Editing a nanobody against CutA

The starting design was a nanobody of 125 residues, modelled against the divalent-cation tolerance protein CutA.

Target sequence: MEYIQVLTTTGSKKEAERIAEKLLENKLAACIQVFPISSIYRWKGKTEKEKEYLCIIKSQKKLYKKIETTIKAIHPYEVPEIISVAVSCGSKRYLAWIEEETT

Starting nanobody: QVQLVESGGGLVQAGGSLRLSCAASGRDLDDYIIGWFRQAPGKEREFVAAIIWLAGVTYYADSVKGRFTISRDNAKNTVYLQMNSLKPEDTAVYYCAAANLDYGGNYLTLRVDYWGQGTQVTVSS

Here is the predicted structure of the unmutated complex.
């Protein structure tokens, strides 16, 4: 069983909550952690700084594409940041809970 | 390329039910969101409902929540719109629509890649 964390960013907390609700009600994630962040990046030769919200989504690798398409369907950005990070190890009870909530 | 063929439109009395079908053909639908828009005479085309083909996740316009249900049949490559408790305000041409989620398609931004020909739904009072 392979577990992942999916990372995506939104411009508002309301958008992050919409993503979280859709994923949870469809059993595509066990948990979405939402964290305010400052994003610093290069755009058209300038350094930009924006306030955004990072979503950390706990799920299984087999669900990644379903999670991605669900986020894309409602994400306001034309090219949303959506990547996954593999969980190399974790506590057995916590990982079992992720599986239970995404089955 | 994706081809969309609607069927199931017709005349129905208020309070009645109707089921629309949209047969999709072409490439792998896993990257697509497929759904329905409608256009009443003199009005702009508006979103009704959509389903993400791969994930099965559904979206509804507020005006139809609780009355309309969108679903899919993977074996037939077909999307259905079950319309219950129909009102005269639901009278419109209903268009099947498909958007590729990998290329910026999105029902929230109305970036639809493919449209069907439309099917008329008329709800009499």
């Amino acid at each position: 069983m392979e577990y992942i964390q999916v990372l995506t960013t939104t411009g508002s907390k309301k958008e992050a909550e919409r993503i979280a609700e859709k994923l949870l009600e469809n059993k595509l994630a066990a948990c979405i952690q939402v964290f305010p962040i400052s994003s610093i990046y290069r755009w058209k030769g300038k350094t930009e700084k924006e306030k955004e919200y990072l979503c950390i989504i706990k799920s299984q690798k087999k669900l990644y594409k379903k999670i991605e398409t669900t986020i894309k369907a409602i994400h306001p950005y034309e090219v949303p940041e959506i990547i996954s990070v593999a969980v190399s190890c974790g506590s057995k009870r916590y990982l079992a809970w992720i599986e239970e909530e995404t089955t | 390329q994706v081809q969309l063929v609607e069927s199931g439109g017709g005349l129905v009395q208020a309070g009645g039910s109707l089921r629309l079908s949209c047969a999709a053909s072409g490439r792998d639908l896993d990257d697509y969101i497929i759904g329905w828009f409608r256009q009443a005479p003199g009005k702009e085309r508006e979103f009704v409902a959509a389903i993400i083909w791969l994930a099965g996740v559904t979206y509804y316009a507020d005006s139809v929540k609780g009355r309309f249900t969108i679903s899919r049949d993977n074996a037939k490559n077909t999307v259905y719109l079950q319309m219950n408790s129909l009102k005269p305000e639901d009278t419109a041409v209903y268009y099947c629509a498909a958007a590729n989620l990998d290329y910026g398609g999105n029902y929230l931004t109305l970036r639809v890649d493919y449209w069907g020909q439309g099917t008329q739904v008329t709800v009499s009072s």

Residues are numbered sequentially along each chain, not by an antibody scheme. All structures and binding changes here were computed, not measured.

The nanobody's CDR2 loop lay across a helical face of the target. Its I52, L54, A55, V57 and Y59 together covered target residues K22, N26, K65, K66, T69, T70, A73 and I74, while T58 made a backbone hydrogen bond to K22. From CDR3, L101 rested on the target's T69, K72 and A73, and L108 on I74. The binder's D31, in CDR1, and D102, in CDR3, formed salt bridges with the target's K65 and K72 respectively.

The first trial was D31->N + I52->V, and in summary it was a predicted improvement. The neutral N31 kept hold of the target's K65 through a hydrogen bond instead of a salt bridge. Isoleucine 52 had touched the target's T69, T70 and A73, whereas the shorter valine met only T69, and the binder's Y107 gained contact with I74. A smaller residue may have let the loops settle better, but neither edit was tested alone. Both were carried forward.

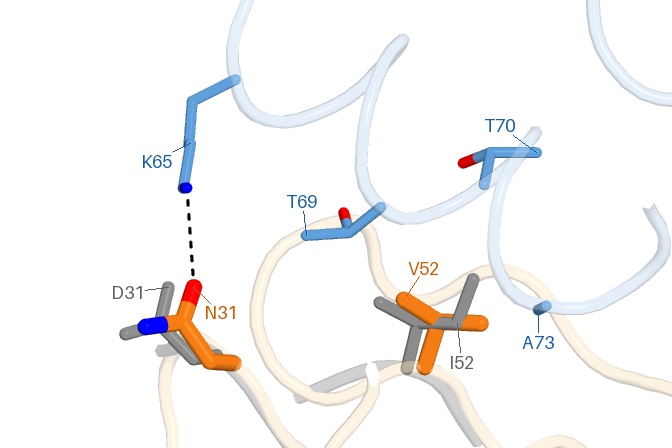
D31->N + I52->V beside target K65, T69, T70 and A73, with old side chains gray, new ones orange and target residues blue. Throughout, dashed lines are the polar contacts of just the one model drawn; some don't hold up in repeat predictions, and the text doesn't count them.

Next came L54->P + D102->W, which was predicted to bind far less tightly than the best design so far. The model could no longer place the nanobody with confidence. L54 had lain against the target's K65 and K66, and D102 had paired with K72, despite sitting near the like-charged E68. Proline restricts a loop's backbone and tryptophan replaces a charge with bulk, so either could have been responsible.

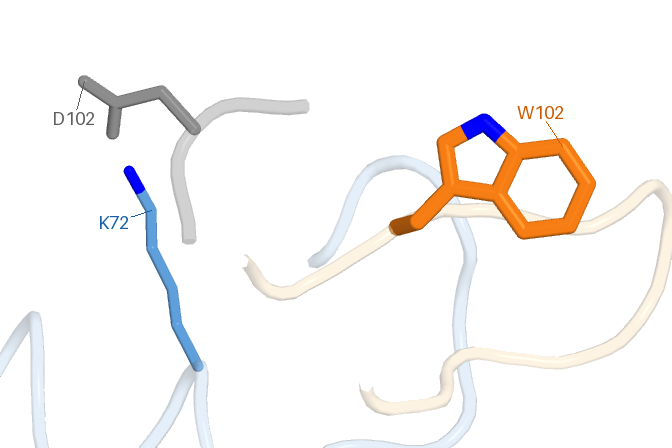
D102->W near target K72, with the variant laid onto the earlier pose.

The following trial made V57->I in CDR2, and I'd call it a heavy loser for predicted binding. Valine had sat against the target's N26 and T70. Isoleucine kept both contacts and also reached K22, so touching more of the target was no guarantee of a better fit. The extra carbon may have crowded a snug site.

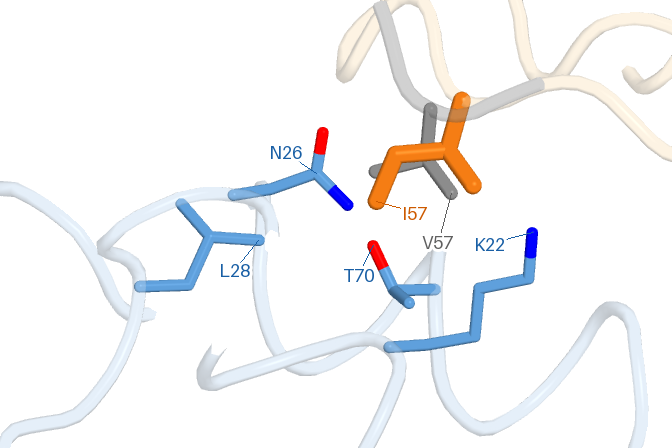
V57->I among target K22, N26, L28 and T70.

The V52->A variant should, by prediction, bind less tightly than the best design so far. Valine had rested on the target's T69, while alanine made no lasting contact. This CDR2 position apparently needed enough side chain to reach the helix, and V52 stayed.

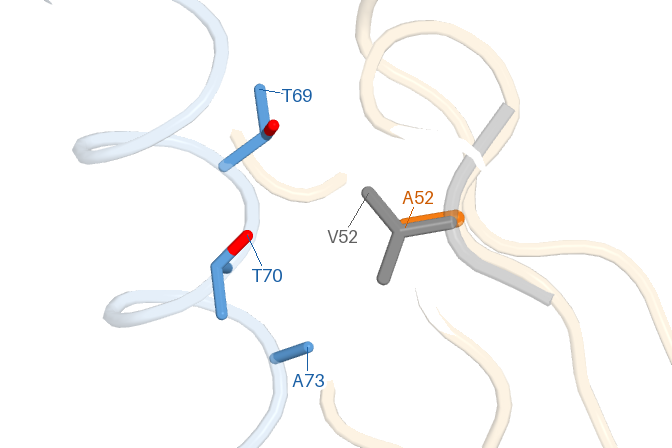
V52->A opposite target T69, T70 and A73.

For V57->R, the computed verdict was a large setback. The compact valine against the target's N26 and T70 gave way to a long, positive side chain, and no reliable pose emerged. As with isoleucine, size was a plausible cause, perhaps compounded by the target's nearby K22.

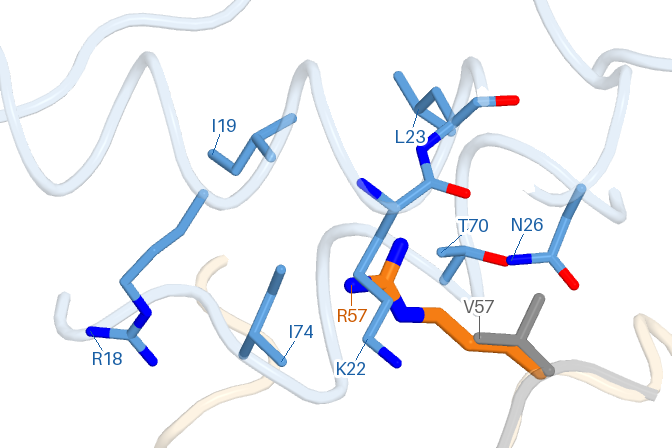
V57->R laid onto the earlier pose, near target R18, K22, N26, T70 and I74.

Taken alone, V57->T was predicted to bind about as tightly as the best design so far. Threonine, which has nearly the shape of valine, preserved the contacts with the target's N26 and T70 and added a hydrogen bond to T70. Across the three substitutions, size seemed to matter more than polarity. With no clear gain, valine was kept.

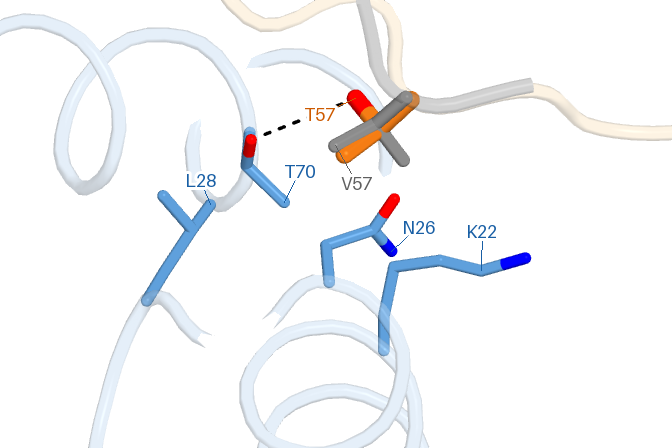
V57->T among target K22, N26, L28 and T70.

I'd call L54->P + Y59->W, both in CDR2, a loser by a wide margin in the model. It left no trustworthy pose. Beforehand, L54 had covered the target's K65 and K66, while Y59 had covered K22, A73 and I74 and hydrogen-bonded to the backbone of T70. Proline 54 had now appeared in two such variants, making it a suspect, though each also carried a bulky tryptophan.

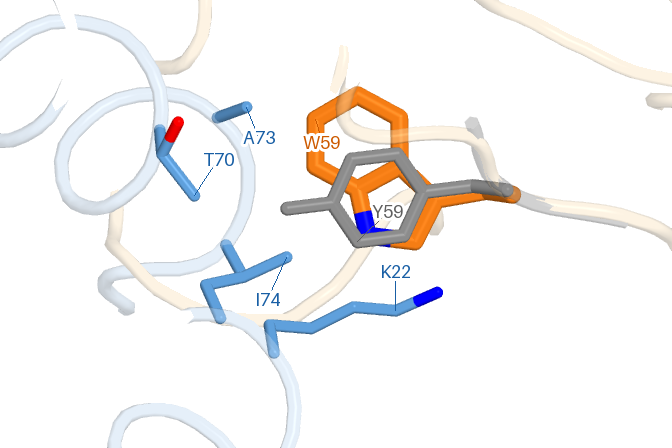
Y59->W laid onto the earlier pose, near target K22, T70, A73 and I74.

The L108->W variant was expected to bind about as well as the best design so far. In CDR3, leucine had leaned on the target's I74, whereas tryptophan only grazed A73, and the binder's N106 lost a hydrogen bond to the backbone of H75. That these losses cost so little suggested a forgiving part of the interface. The edit was not adopted.

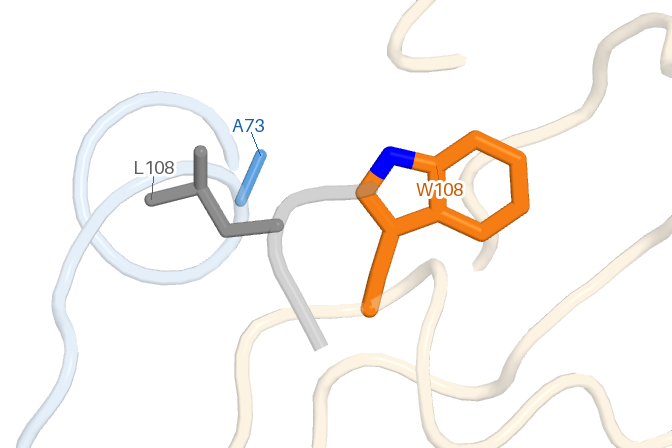
L108->W near target A73, with the old binder laid onto the new pose.

The next edit, A55->V, amounted to a severe predicted setback. Alanine in CDR2 had sat against the target's K66, and with valine the model found no convincing placement. Two extra methyl groups are a small addition, so this loop position probably lay very close to the target.

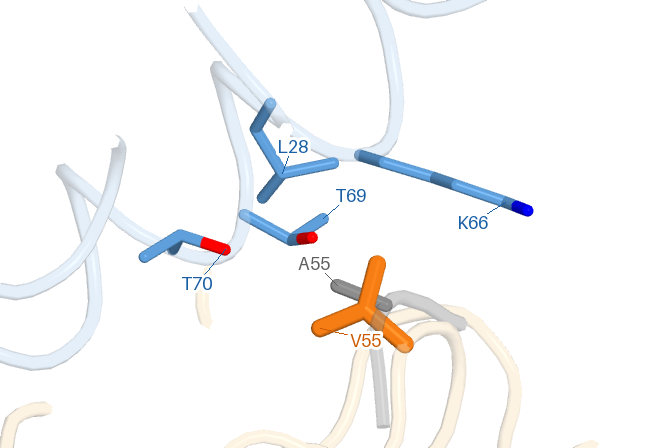
A55->V near target L28, K66, T69 and T70.

The CDR3 pair Y107->D + L108->R was computed to bind much less tightly than the best design so far. Y107 had lain on the target's A73 and I74, and L108 on I74. With both charged, the pose became uncertain. Burying charges against a nonpolar patch is costly, which may explain this, although the two edits could not be separated.

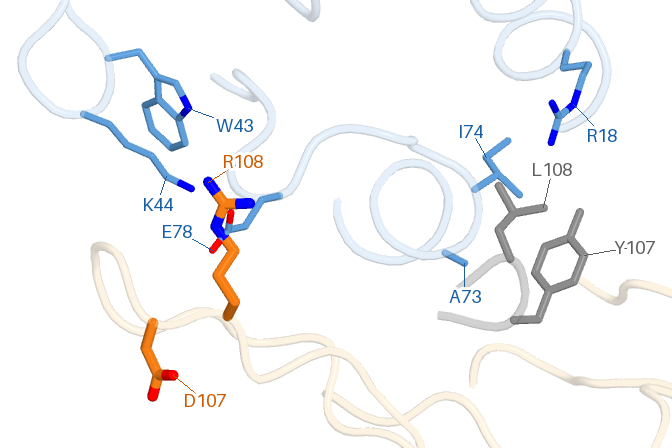
Y107->D + L108->R laid onto the earlier pose, near target R18, W43, K44, A73, I74 and E78.

I'd call L101->I, in CDR3, a loser for predicted binding. Leucine had spanned the target's T69, K72 and A73. Isoleucine kept the first two but lost A73, as did the binder's Y59. The two side chains are the same size, so branching nearer the backbone probably made the poorer fit. Leucine remained.

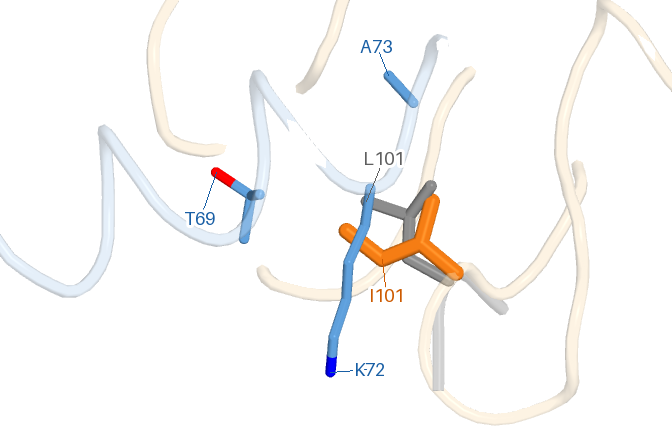
L101->I against target T69, K72 and A73.

The L110->R variant was expected to bind more tightly than the best design so far. This CDR3 leucine had made no consistent contact, and arginine merely brushed the target's P76. The larger changes lay elsewhere. The binder's L101 gained a backbone hydrogen bond to the target's K72, and Y103 settled on E78 and V79. Meanwhile N31 lost its bond to the target's K65, and D102 left both its salt bridge with K72 and its unfavorable neighbor E68. The benefit seemed indirect, through a reseating of CDR3, and R110 was carried forward.

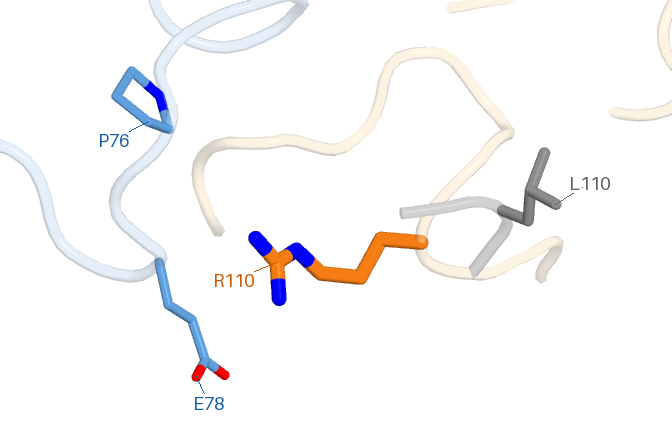
L110->R near target P76 and E78.

The trial of A55->E came out as a major computed setback. Glutamate might seem a natural partner for the target's K66, which alanine had touched, yet no dependable pose was found. Together with the valine result, this pointed to a lack of room that an attractive charge could not overcome.

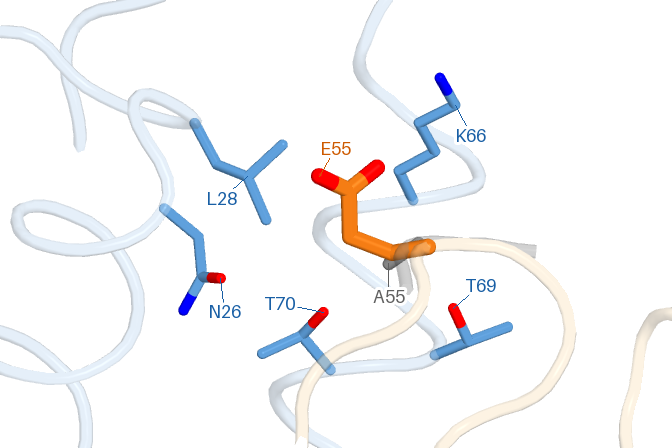
A55->E near target N26, L28, K66, T69 and T70.

Taken alone, Y59->F was predicted to bind more tightly than the best design so far. By this stage tyrosine touched the target's K22 and I74, without its earlier hydrogen bond to T70. Phenylalanine kept both contacts and recovered A73. Removing a hydroxyl that apparently lacked a partner may have let the ring sit closer to the nonpolar patch. F59 was carried forward.

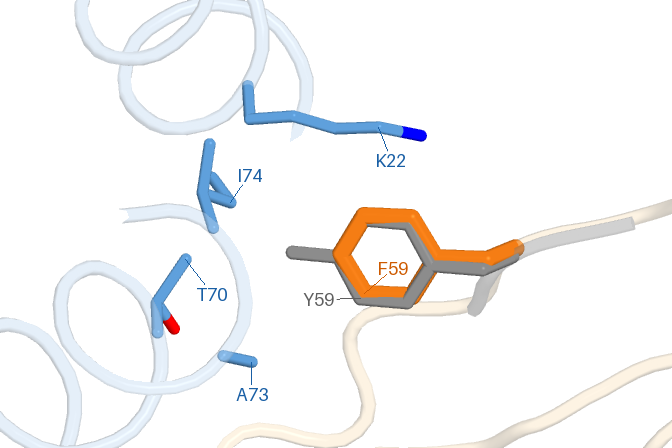
Y59->F against target K22, T70, A73 and I74.

I'd call G104->H a loser in terms of predicted binding. This CDR3 glycine had made a backbone-to-backbone hydrogen bond with the target's E78, which histidine scarcely touched. The binder also lost the L101 bond to K72 and the Y103 contacts with E78 and V79, while its N31 and D102 regained their old partners. In effect, the rearrangement seen with R110 was undone, suggesting that it depended on glycine's small size or flexibility.

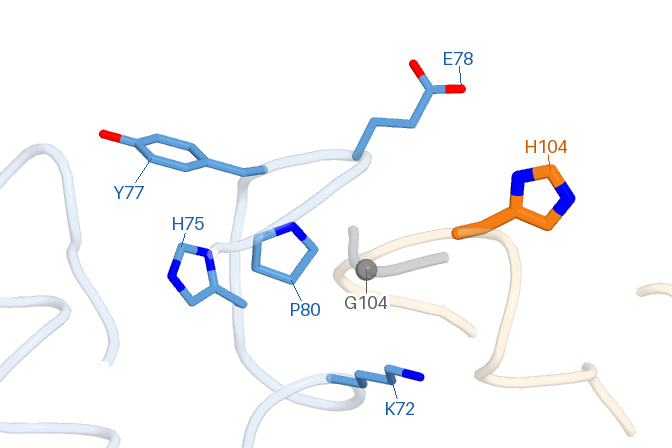
G104->H near target K72, H75, Y77, E78 and P80.

The F59->Y + D102->Y variant was predicted to bind far less tightly than the best design so far. F59 had covered the target's K22, A73 and I74, and D102 had only skimmed K72; after the edits, no pose was credible. Tyrosine 59 had been compatible with a pose in an otherwise identical design, so the collapse more likely came from the ring at 102. That would also fit the earlier variant with tryptophan there.

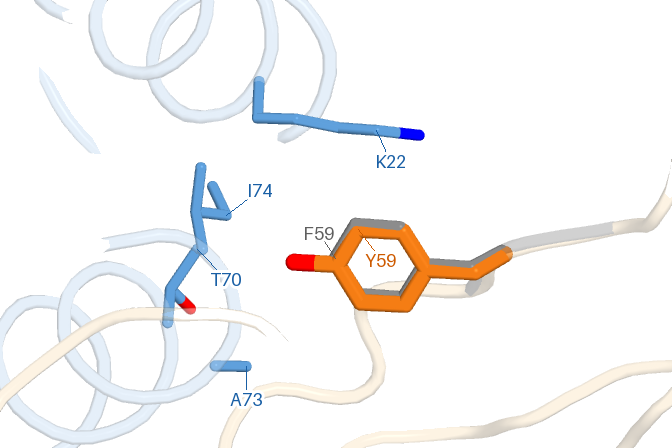
F59->Y laid onto the earlier pose, near target K22, T70, A73 and I74.

In summary, N106->G was a neutral change in the prediction. The CDR3 asparagine had by now only a faint contact with the target's H75, and glycine lightly touched K72, A73, I74 and H75. The side chain apparently contributed little, and the edit was not kept.

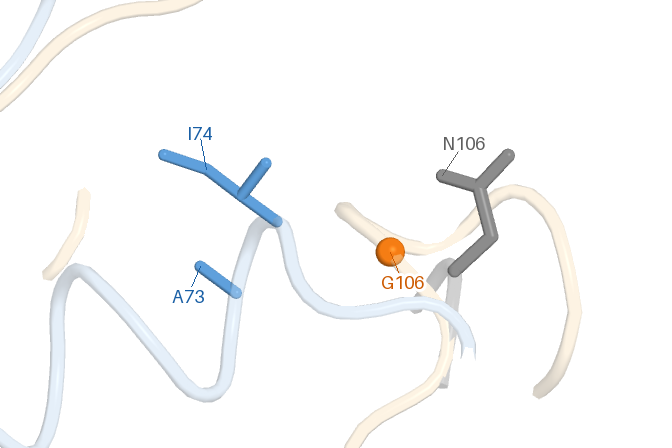
N106->G near target A73 and I74.

The best design overall carried D31->N + I52->V + Y59->F + L110->R. It was predicted to bind far better than the start, with a confidently modelled interface.

Final nanobody: QVQLVESGGGLVQAGGSLRLSCAASGRDLDNYIIGWFRQAPGKEREFVAAIVWLAGVTFYADSVKGRFTISRDNAKNTVYLQMNSLKPEDTAVYYCAAANLDYGGNYLTRRVDYWGQGTQVTVSS

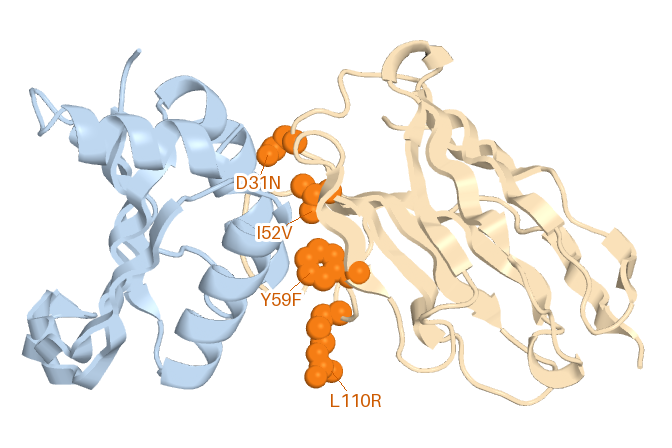
The final complex, with the target pale blue, the binder pale orange and side chains that differ from the start as orange spheres.

On the target's helical face, the predictions favor a closely fitted, mostly nonpolar CDR2. That means valine rather than alanine at binder position 52 against target T69, a small alanine at 55 against K66, valine or threonine at 57 against N26 and T70, and phenylalanine at 59 over K22, A73 and I74. The binder's L54 and T58 complete this surface, though neither was tested alone.

In CDR3, they favor leucine at 101 across the target's T69, K72 and A73, followed by a stretch that follows the target's loop. There the binder's Y103 lies on E78 and V79, and G104 and G105 bond backbone to backbone with E78 and H75. Arginine at 110 appears to support this arrangement, which did without the original salt bridges. Binder positions 106 and 108 each tolerated a substitution.

The predictions argue against larger side chains at binder positions 55, 57 and 104, and against isoleucine at 101. With less certainty, because the edits came in pairs, they also discourage aromatic rings at 102, proline at 54, tryptophan at 59, and charges at both 107 and 108.